The problem here was to hold a surface that offered several kinds of chemistry at once. The target was a YkgJ family cysteine cluster protein from Clostridia, and the binder was a nanobody, a single antibody domain that makes contact mainly through three loops, CDR1, CDR2 and CDR3. Residues are numbered sequentially along each chain, not by an antibody scheme.

Target sequence: MAIIEVRPWRVNGKVGYDLVVTSPLATIGDYVRAMGRIENLDIYRSYRSGRGDCRGCPHCCGGRLPLTLRDALGLRDGLQILTGKQLKLRDFITEYCTVQTMGPTLDITLRTDGEGYCIFLSPADHLCRLYPYRPLICRTFYCCPATRRALKLRSAVVNAGEDELVYFWQTGKLPVPRTYLKSLCSPALWQALRGR

Starting nanobody sequence: QVQLVESGGGVVQAGGSLRLSCAASGSIRAIITMAWYRQAPGNVRRLVAAINPDLDRTNYEDSVRGRFTISRDNAENTVSLQMNSLKPEDTAIYYCNVDFVSIDSGKFKNSWGQGTQVTVSS

A model of the two together, with the target as the first chain:
Amino acid sequence: MAIIEVRPWRVNGKVGYDLVVTSPLATIGDYVRAMGRIENLDIYRSYRSGRGDCRGCPHCCGGRLPLTLRDALGLRDGLQILTGKQLKLRDFITEYCTVQTMGPTLDITLRTDGEGYCIFLSPADHLCRLYPYRPLICRTFYCCPATRRALKLRSAVVNAGEDELVYFWQTGKLPVPRTYLKSLCSPALWQALRGR
Amino acid sequence: QVQLVESGGGVVQAGGSLRLSCAASGSIRAIITMAWYRQAPGNVRRLVAAINPDLDRTNYEDSVRGRFTISRDNAENTVSLQMNSLKPEDTAIYYCNVDFVSIDSGKFKNSWGQGTQVTVSS
């Protein structure tokens, strides 16, 4: 029995996906692995050529693409591999992200080019130059329908991870990472995710 | 720096064939994508074909699909465009474009060739 169950689910007349959390000890890592299984589901996908991934489809490669701390570290590491140059996390944010005031906090998102596309999108073939290192928001499938509880969980995970990145940006210190999904959820959301 | 040298353009009768070649040289750490674009008089430069060597994927403009073939030779850093069944509307300046990682800067770069004229007579 998977710690997080992912399954096809009818959402607004189309087959999307749902998530159920079967263990009170489910981690963010368990969530990330569960989201990877969605690529194998036979569900509706907007704007793709019917494939299970987004290679060659630029539709979601723009607009607001927030990063978790883990996403920023992963992208920085991928850039170091491809370029052969070391890159500090702060320099990654400065060069490749936009930092904006958003109410009482900051929003840290991937920078876009003059056409509004993510700077990592290759213009000739619409392939992501850093595909194996894509951030969580790019891997959670904007083009797929999902239940409200699945969408609320995604928001909770992304927001918590972005708060960690903002903390690093403001202080220069890496925060103590959160591990458990329960700690990211309101009591109502957690109860819903644990229910069927 | 990086230099792109295009060759193979010229004048050909409708229904004929041409092969364009583009050799990339200089401080290239890795090739991401190689592509051909074309620009007809009074029009914007448009993608014709692209090849991503790591994913072994090609992409073609609809009007050239089945007639043109993009390929990369085994020596790397050279891209070719085999153009068959040429039509007068294929007349344009053809530009090589390379998306790469520079040894010098360690950053993503995109470079253009000078262009080579292709003229298809009716």

The target's site joined a greasy area (Leu79, Ile81, Leu82, Phe120, Leu127) to positive charges (Arg51, Lys85, Arg129), acids (Glu95, Asp125) and stretches of exposed backbone. A binder had to match each of these without crowding its neighbors. The starting nanobody had no dependable modelled pose, so its contacts could not be read. Every structure below was computed, and each statement about binding is a prediction drawn from those models, not a measurement.

The first variant was A30R, in CDR1. With no trustworthy starting pose, nothing could be said about what Ala30 touched. When A30R was assessed, the binder was predicted to outperform the starting design, and it became the current lead. Arg30 now lay against the target's Leu82. A likely reason is reach: the long arginine side chain has far more surface to offer a leucine than alanine's single methyl group.

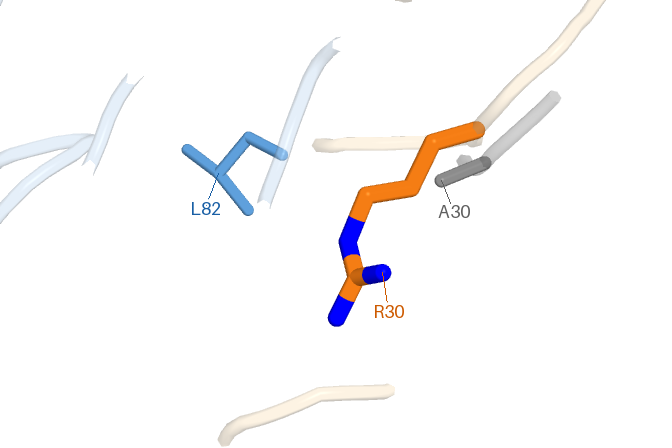
A30R in close-up, with the old side chain in gray, the new one in orange and the target's Leu82 in blue. These views use one predicted model apiece and draw its polar contacts as dashes; the text goes by what most predictions agree on, which may be fewer bonds.

Next came S105F, in CDR3. In the current lead, Ser105 made only slight contact with the target's Lys85. For S105F, predicted binding was lower, so Ser105 stayed. The model no longer settled on a reliable pose, leaving no new contacts to read. Phenylalanine is large and nonpolar, which may have been a poor match beside a charged lysine.

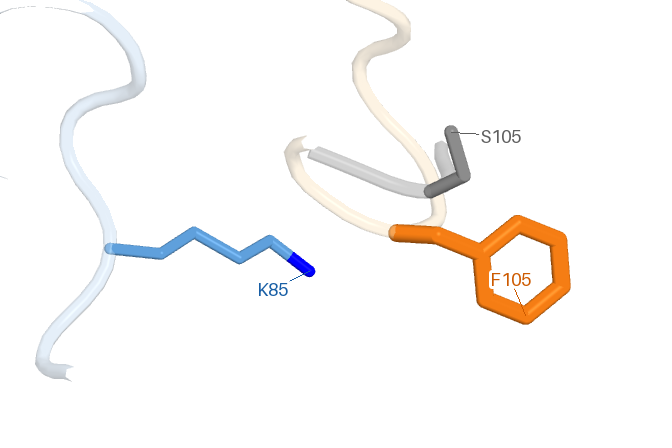
S105F in close-up, beside the target's Lys85.

The next variant joined two CDR1 swaps, R30Y+A35P. Arg30 packed against Leu82, while Ala35 just grazed the target's Ala124. The modelled effect of R30Y+A35P on target engagement was a large reduction relative to the current lead, and both swaps were dropped. No reliable pose remained. Proline stiffens the backbone and may have disturbed the loop, but tyrosine replaced a useful arginine at the same time, so the blame cannot be divided.

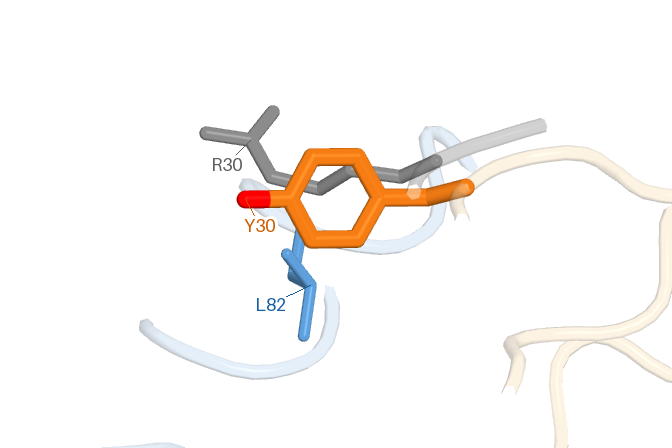
R30Y in close-up, with the target's Leu82.

R29Y changed the neighboring CDR1 position. The side chain of Arg29 hydrogen-bonded to the backbone of the target's Thr83 and also packed on that residue. When R29Y was assessed, the binder was predicted to outperform the current lead, and Tyr29 was carried forward. It packed on Thr83 and Gly84, giving up the hydrogen bond, while the binder's Lys107 lost its packing on the target's Glu95. The broad aromatic ring probably suited this small-featured surface.

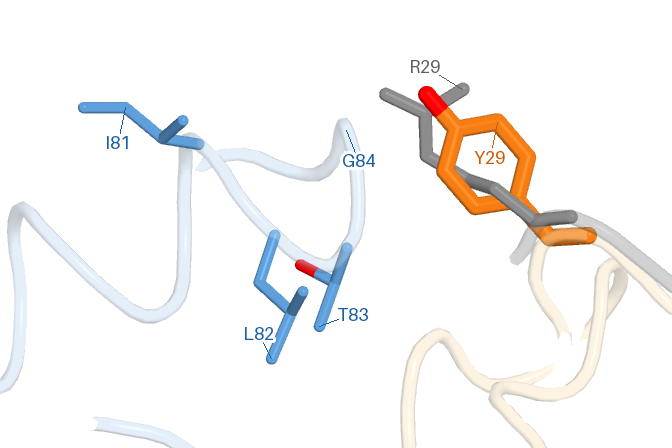
R29Y in close-up, with the target's Ile81, Leu82, Thr83 and Gly84.

K107G followed, in CDR3. Lys107 still had slight contact with the target's Glu95 and Tyr96. For K107G, predicted binding was far lower, and Lys107 was kept. The variant had no dependable pose. Glycine removed a positive charge that sat near an acid, which may have contributed, although such light contact does not fully explain so large a drop.

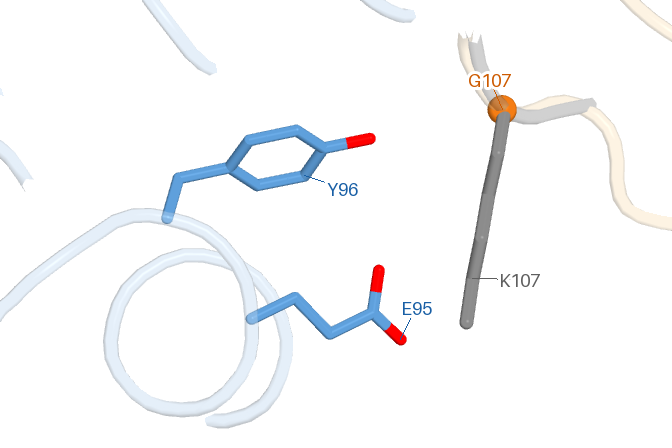
K107G in close-up, with the target's Glu95 and Tyr96.

R30K+T33I returned to CDR1. Arg30 packed on Leu82, and Thr33 hydrogen-bonded to the target's Ser122. The modelled effect of R30K+T33I on target engagement was a large reduction relative to the current lead, which remained unchanged. The pose was lost. Lysine kept the positive charge at 30, and isoleucine removed the hydroxyl at 33, but the swaps were never separated and the contacts do not show which mattered.

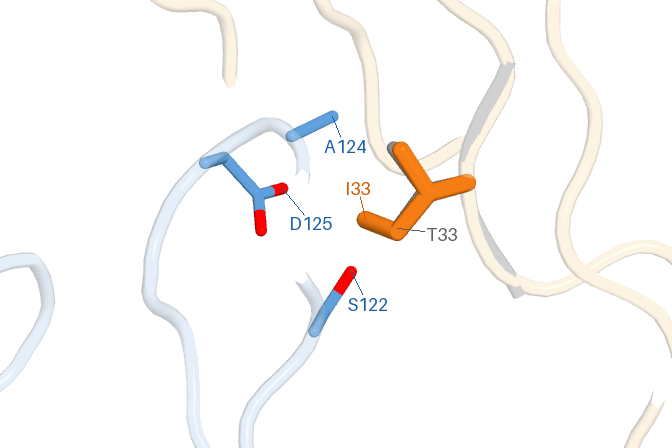
T33I laid onto the earlier design's pose, with the target's Ser122, Ala124 and Asp125.

Y29F+S105G paired a CDR1 swap with one in CDR3. Tyr29 packed on Thr83 and Gly84, and Ser105 lightly touched Lys85. When Y29F+S105G was assessed, the binder was predicted to underperform the current lead by a wide margin, so neither swap was kept. No pose could be trusted. Phenylalanine keeps the ring and loses only the hydroxyl, while glycine loses a whole side chain; the earlier contacts do not explain the size of the fall.

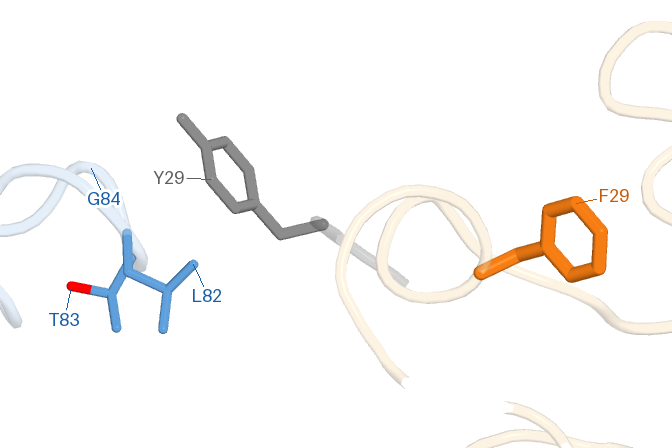
Y29F laid onto the earlier design's pose, with the target's Leu82, Thr83 and Gly84.

S105T tested the same CDR3 position alone. Ser105 had only its slight contact with Lys85. For S105T, predicted binding held about steady, and the current lead kept its serine. Thr105 touched Lys85 just as lightly, while the binder's Arg57 lost a hydrogen bond to the backbone of the target's Arg55. Threonine is also small and carries a hydroxyl, which probably accounts for the near-equal result.

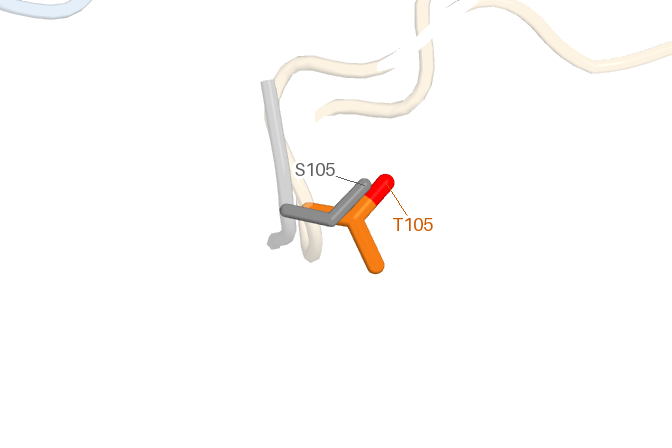
S105T in close-up, where no target residue is near enough to be drawn.

A50P+L55S changed two CDR2 positions. Ala50 packed on Ala124, and Leu55 lightly touched the target's Leu127. The modelled effect of A50P+L55S on target engagement was a large reduction relative to the current lead, so Ala50 and Leu55 stayed. The pose became unreliable. Serine is a weaker partner than leucine for a greasy residue, but proline's rigidity could equally have been at fault.

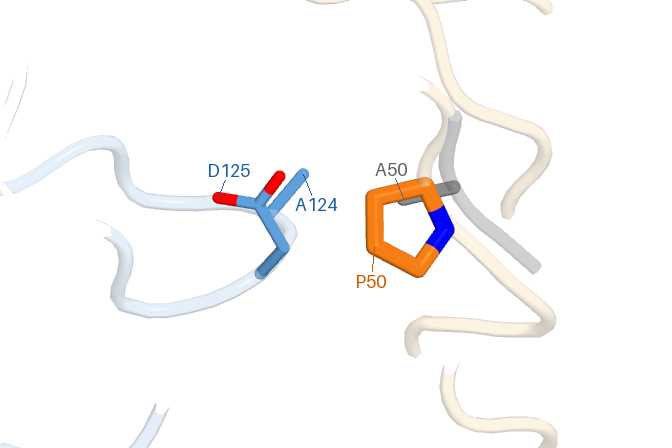
A50P laid onto the earlier design's pose, with the target's Ala124 and Asp125.

T33Q+L55M joined CDR1 to CDR2. Thr33 hydrogen-bonded to Ser122, and Leu55 still had its slight contact with Leu127. When T33Q+L55M was assessed, the binder was predicted to fall far short of the current lead, and both swaps were dropped. No dependable pose emerged. Glutamine can hydrogen-bond and methionine is nonpolar, so preserving the broad chemical type at each position was not enough. Which swap did the harm is unknown.

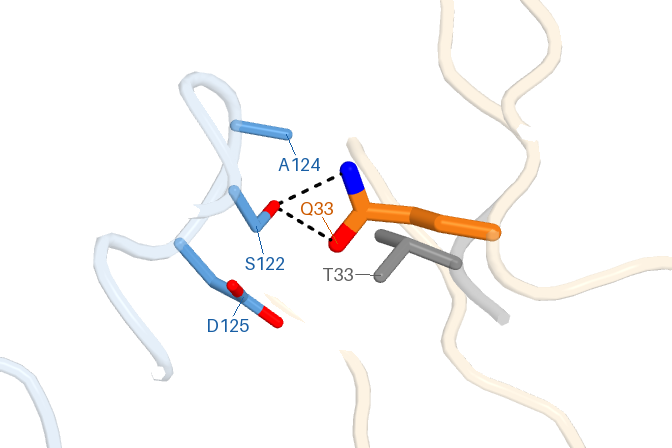
T33Q in close-up, with the target's Ser122, Ala124 and Asp125.

A35V put a slightly larger nonpolar residue in CDR1. Ala35 only grazed Ala124. For A35V, predicted binding was far lower, so alanine stayed. The model gave no reliable pose. Because this swap was made alone, the loss belongs to it; the extra bulk of valine probably had too little room.

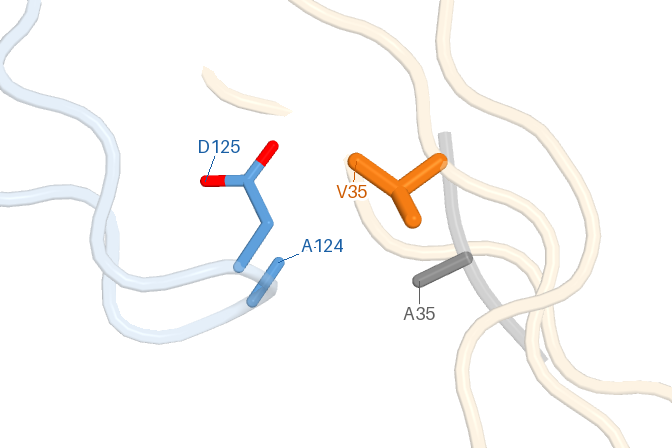
A35V in close-up, with the target's Ala124 and Asp125.

T33V+I103R paired CDR1 with CDR3. Thr33 hydrogen-bonded to Ser122, and the backbone of Ile103 hydrogen-bonded to Lys85. The modelled effect of T33V+I103R on target engagement was comparable to the current lead, which kept Thr33 and Ile103. Val33 lightly touched Ser122, Ala124 and Asp125, and Arg103 lightly touched Lys85. Elsewhere, the binder's Ile32 lost its packing on Leu82, and Arg57 its hydrogen bond to the backbone of Arg55. The Thr33 hydroxyl therefore seemed dispensable in this pairing.

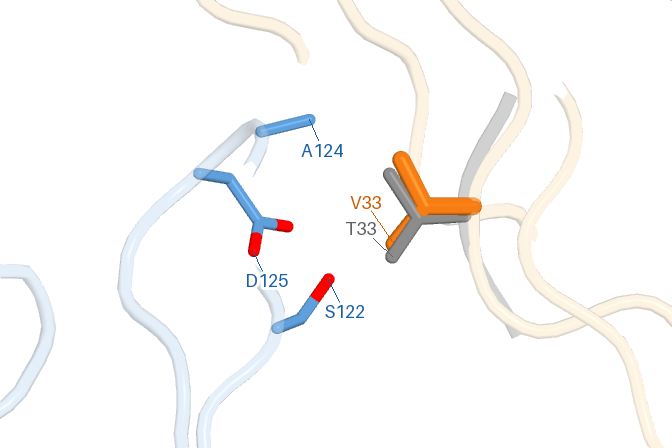
T33V in close-up, with the target's Ser122, Ala124 and Asp125.

I103R+G106R placed two arginines in CDR3. The backbone of Ile103 hydrogen-bonded to Lys85, and Gly106 lightly touched Thr83 and Lys85. When I103R+G106R was assessed, the binder was predicted to outperform the current lead, and both swaps were carried forward. The side chain of Arg106 hydrogen-bonded to the backbone of Thr83 and Gly84 and packed on Thr83 and Lys85. Arg103 had no steady contact, and the binder's Tyr37 gained packing on Ala124. Arg106's long polar side chain plausibly helped, but the pair was not split.

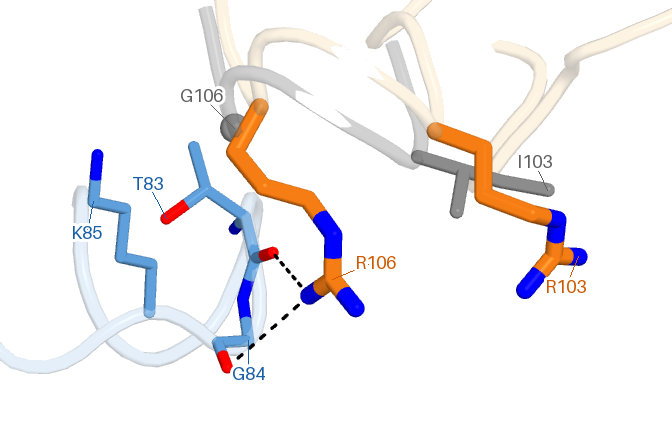
I103R+G106R in close-up, with the target's Thr83, Gly84 and Lys85.

V101Y changed another CDR3 residue. Val101 packed on Thr83. For V101Y, predicted binding was far lower, and Val101 remained. The pose could no longer be trusted. Tyrosine is much larger than valine, so crowding is a reasonable inference.

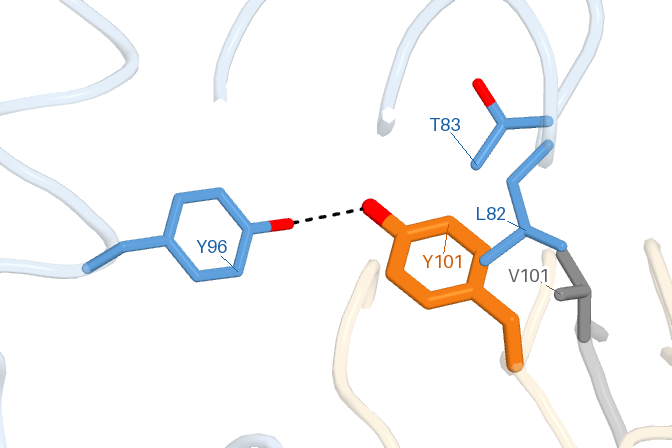
V101Y in close-up, with the target's Leu82, Thr83 and Tyr96.

N110H lay near the end of CDR3, where Asn110 lightly touched the target's Pro123. The modelled effect of N110H on target engagement was comparable to the current lead, and asparagine was retained. His110 had no steady contact. The binder's Asp99 gained a hydrogen bond to Ser122, while Arg57 lost its packing on Leu127. With so little contact at 110 to begin with, a small effect is unsurprising.

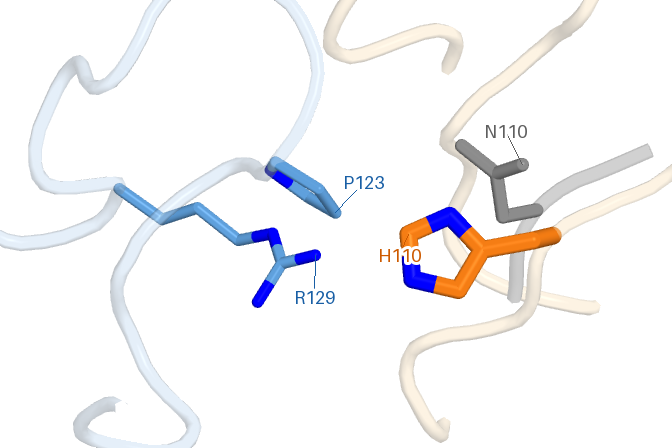
N110H in close-up, with the target's Pro123 and Arg129.

D99F replaced an acid in CDR3. Asp99 formed a salt bridge with the target's Arg129. When D99F was assessed, the binder was predicted to underperform the current lead by a wide margin, so Asp99 stayed. Phe99 still packed on Arg129, and the binder's Ala50 gained packing on Ala124 as Tyr37 lost its own. Packing probably could not make up for the missing negative charge opposite an arginine.

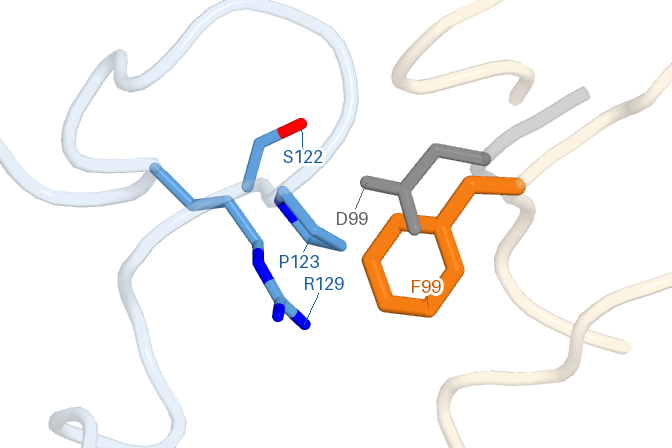
D99F in close-up, with the target's Ser122, Pro123 and Arg129.

D54V+R57S altered CDR2. Asp54 had no steady contact, while Arg57 packed on Arg55 and Leu127. The modelled effect of D54V+R57S on target engagement was a large improvement relative to the current lead, and both swaps were carried forward. Val54 packed on Leu82, and Ser57 lightly touched Arg51 and Leu127. Elsewhere in the binder, the side chains of Arg30 and Tyr37 gained hydrogen bonds to the backbone of Ile81 and Ala124 respectively, and Asn52 gained one to Asp125. Nonpolar valine suits Leu82, though the shares of the two swaps remain unknown.

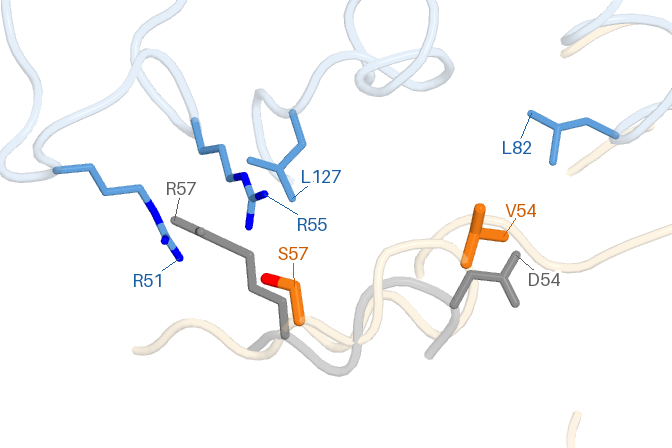
D54V+R57S in close-up, with the target's Arg51, Arg55, Leu82 and Leu127.

L55D+F108Y tested one residue in CDR2 and one in CDR3. Leu55 now packed on Leu127, Tyr131 and Pro132, and Phe108 packed on Leu79, Leu82, Phe120 and Arg129. When L55D+F108Y was assessed, the binder was predicted to fall far below the current lead, and neither swap was kept. The reliable pose disappeared. A charged aspartate is a poor partner for a largely nonpolar surface, but the tyrosine swap may have contributed too.

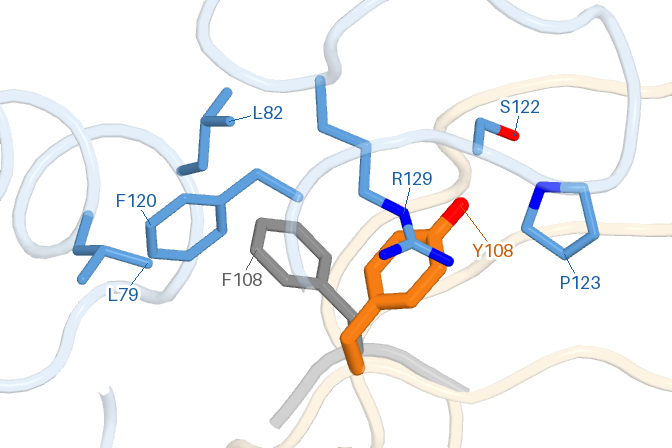
F108Y laid onto the earlier design's pose, with the target's Leu79, Leu82, Phe120, Ser122, Pro123 and Arg129.

The overall best was therefore the D54V+R57S variant, which also carried A30R, R29Y, I103R and G106R. It was predicted to be far better than the starting design, with a confident modelled interface.

Final nanobody sequence: QVQLVESGGGVVQAGGSLRLSCAASGSIYRIITMAWYRQAPGNVRRLVAAINPVLDSTNYEDSVRGRFTISRDNAENTVSLQMNSLKPEDTAIYYCNVDFVSRDSRKFKNSWGQGTQVTVSS

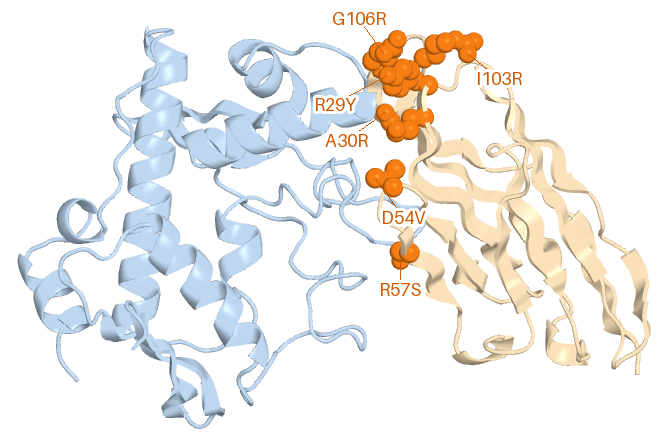
The whole final complex, with the target in pale blue, the binder in pale orange and the side chains that differ from the start as orange spheres.

Taken together, the predictions favored a binder that matched this target patch by patch. Around Leu79, Leu82 and Phe120, they favored nonpolar side chains: Phe108 at the center and Val54 beside Leu82, with Arg30 adding both packing and hydrogen bonds to the backbone of Ile81 and Leu82. Leu55 served the second greasy area, Leu127, Tyr131 and Pro132. Serine, methionine and aspartate at 55 all appeared in much weaker variants, though always alongside another swap.

Near Thr83 and Gly84, an aromatic Tyr29, a compact Val101 and a long, hydrogen-bonding Arg106 formed the favored set, with Arg106's share still tied to I103R. Opposite Arg129, the binder needed the negative charge of Asp99. Around Ala124 and Asp125, Tyr37, Asn52 and Thr33 supplied packing and hydrogen bonds, although valine at 33 was tolerated in one pairing.

The clearest things to avoid, each seen in a swap made alone, were extra bulk at 35 or 101, loss of the acid at 99, loss of the lysine at 107, and a large aromatic at 105, where serine and threonine performed alike. Proline at 35 or 50 also looked risky, but was tried only in pairs.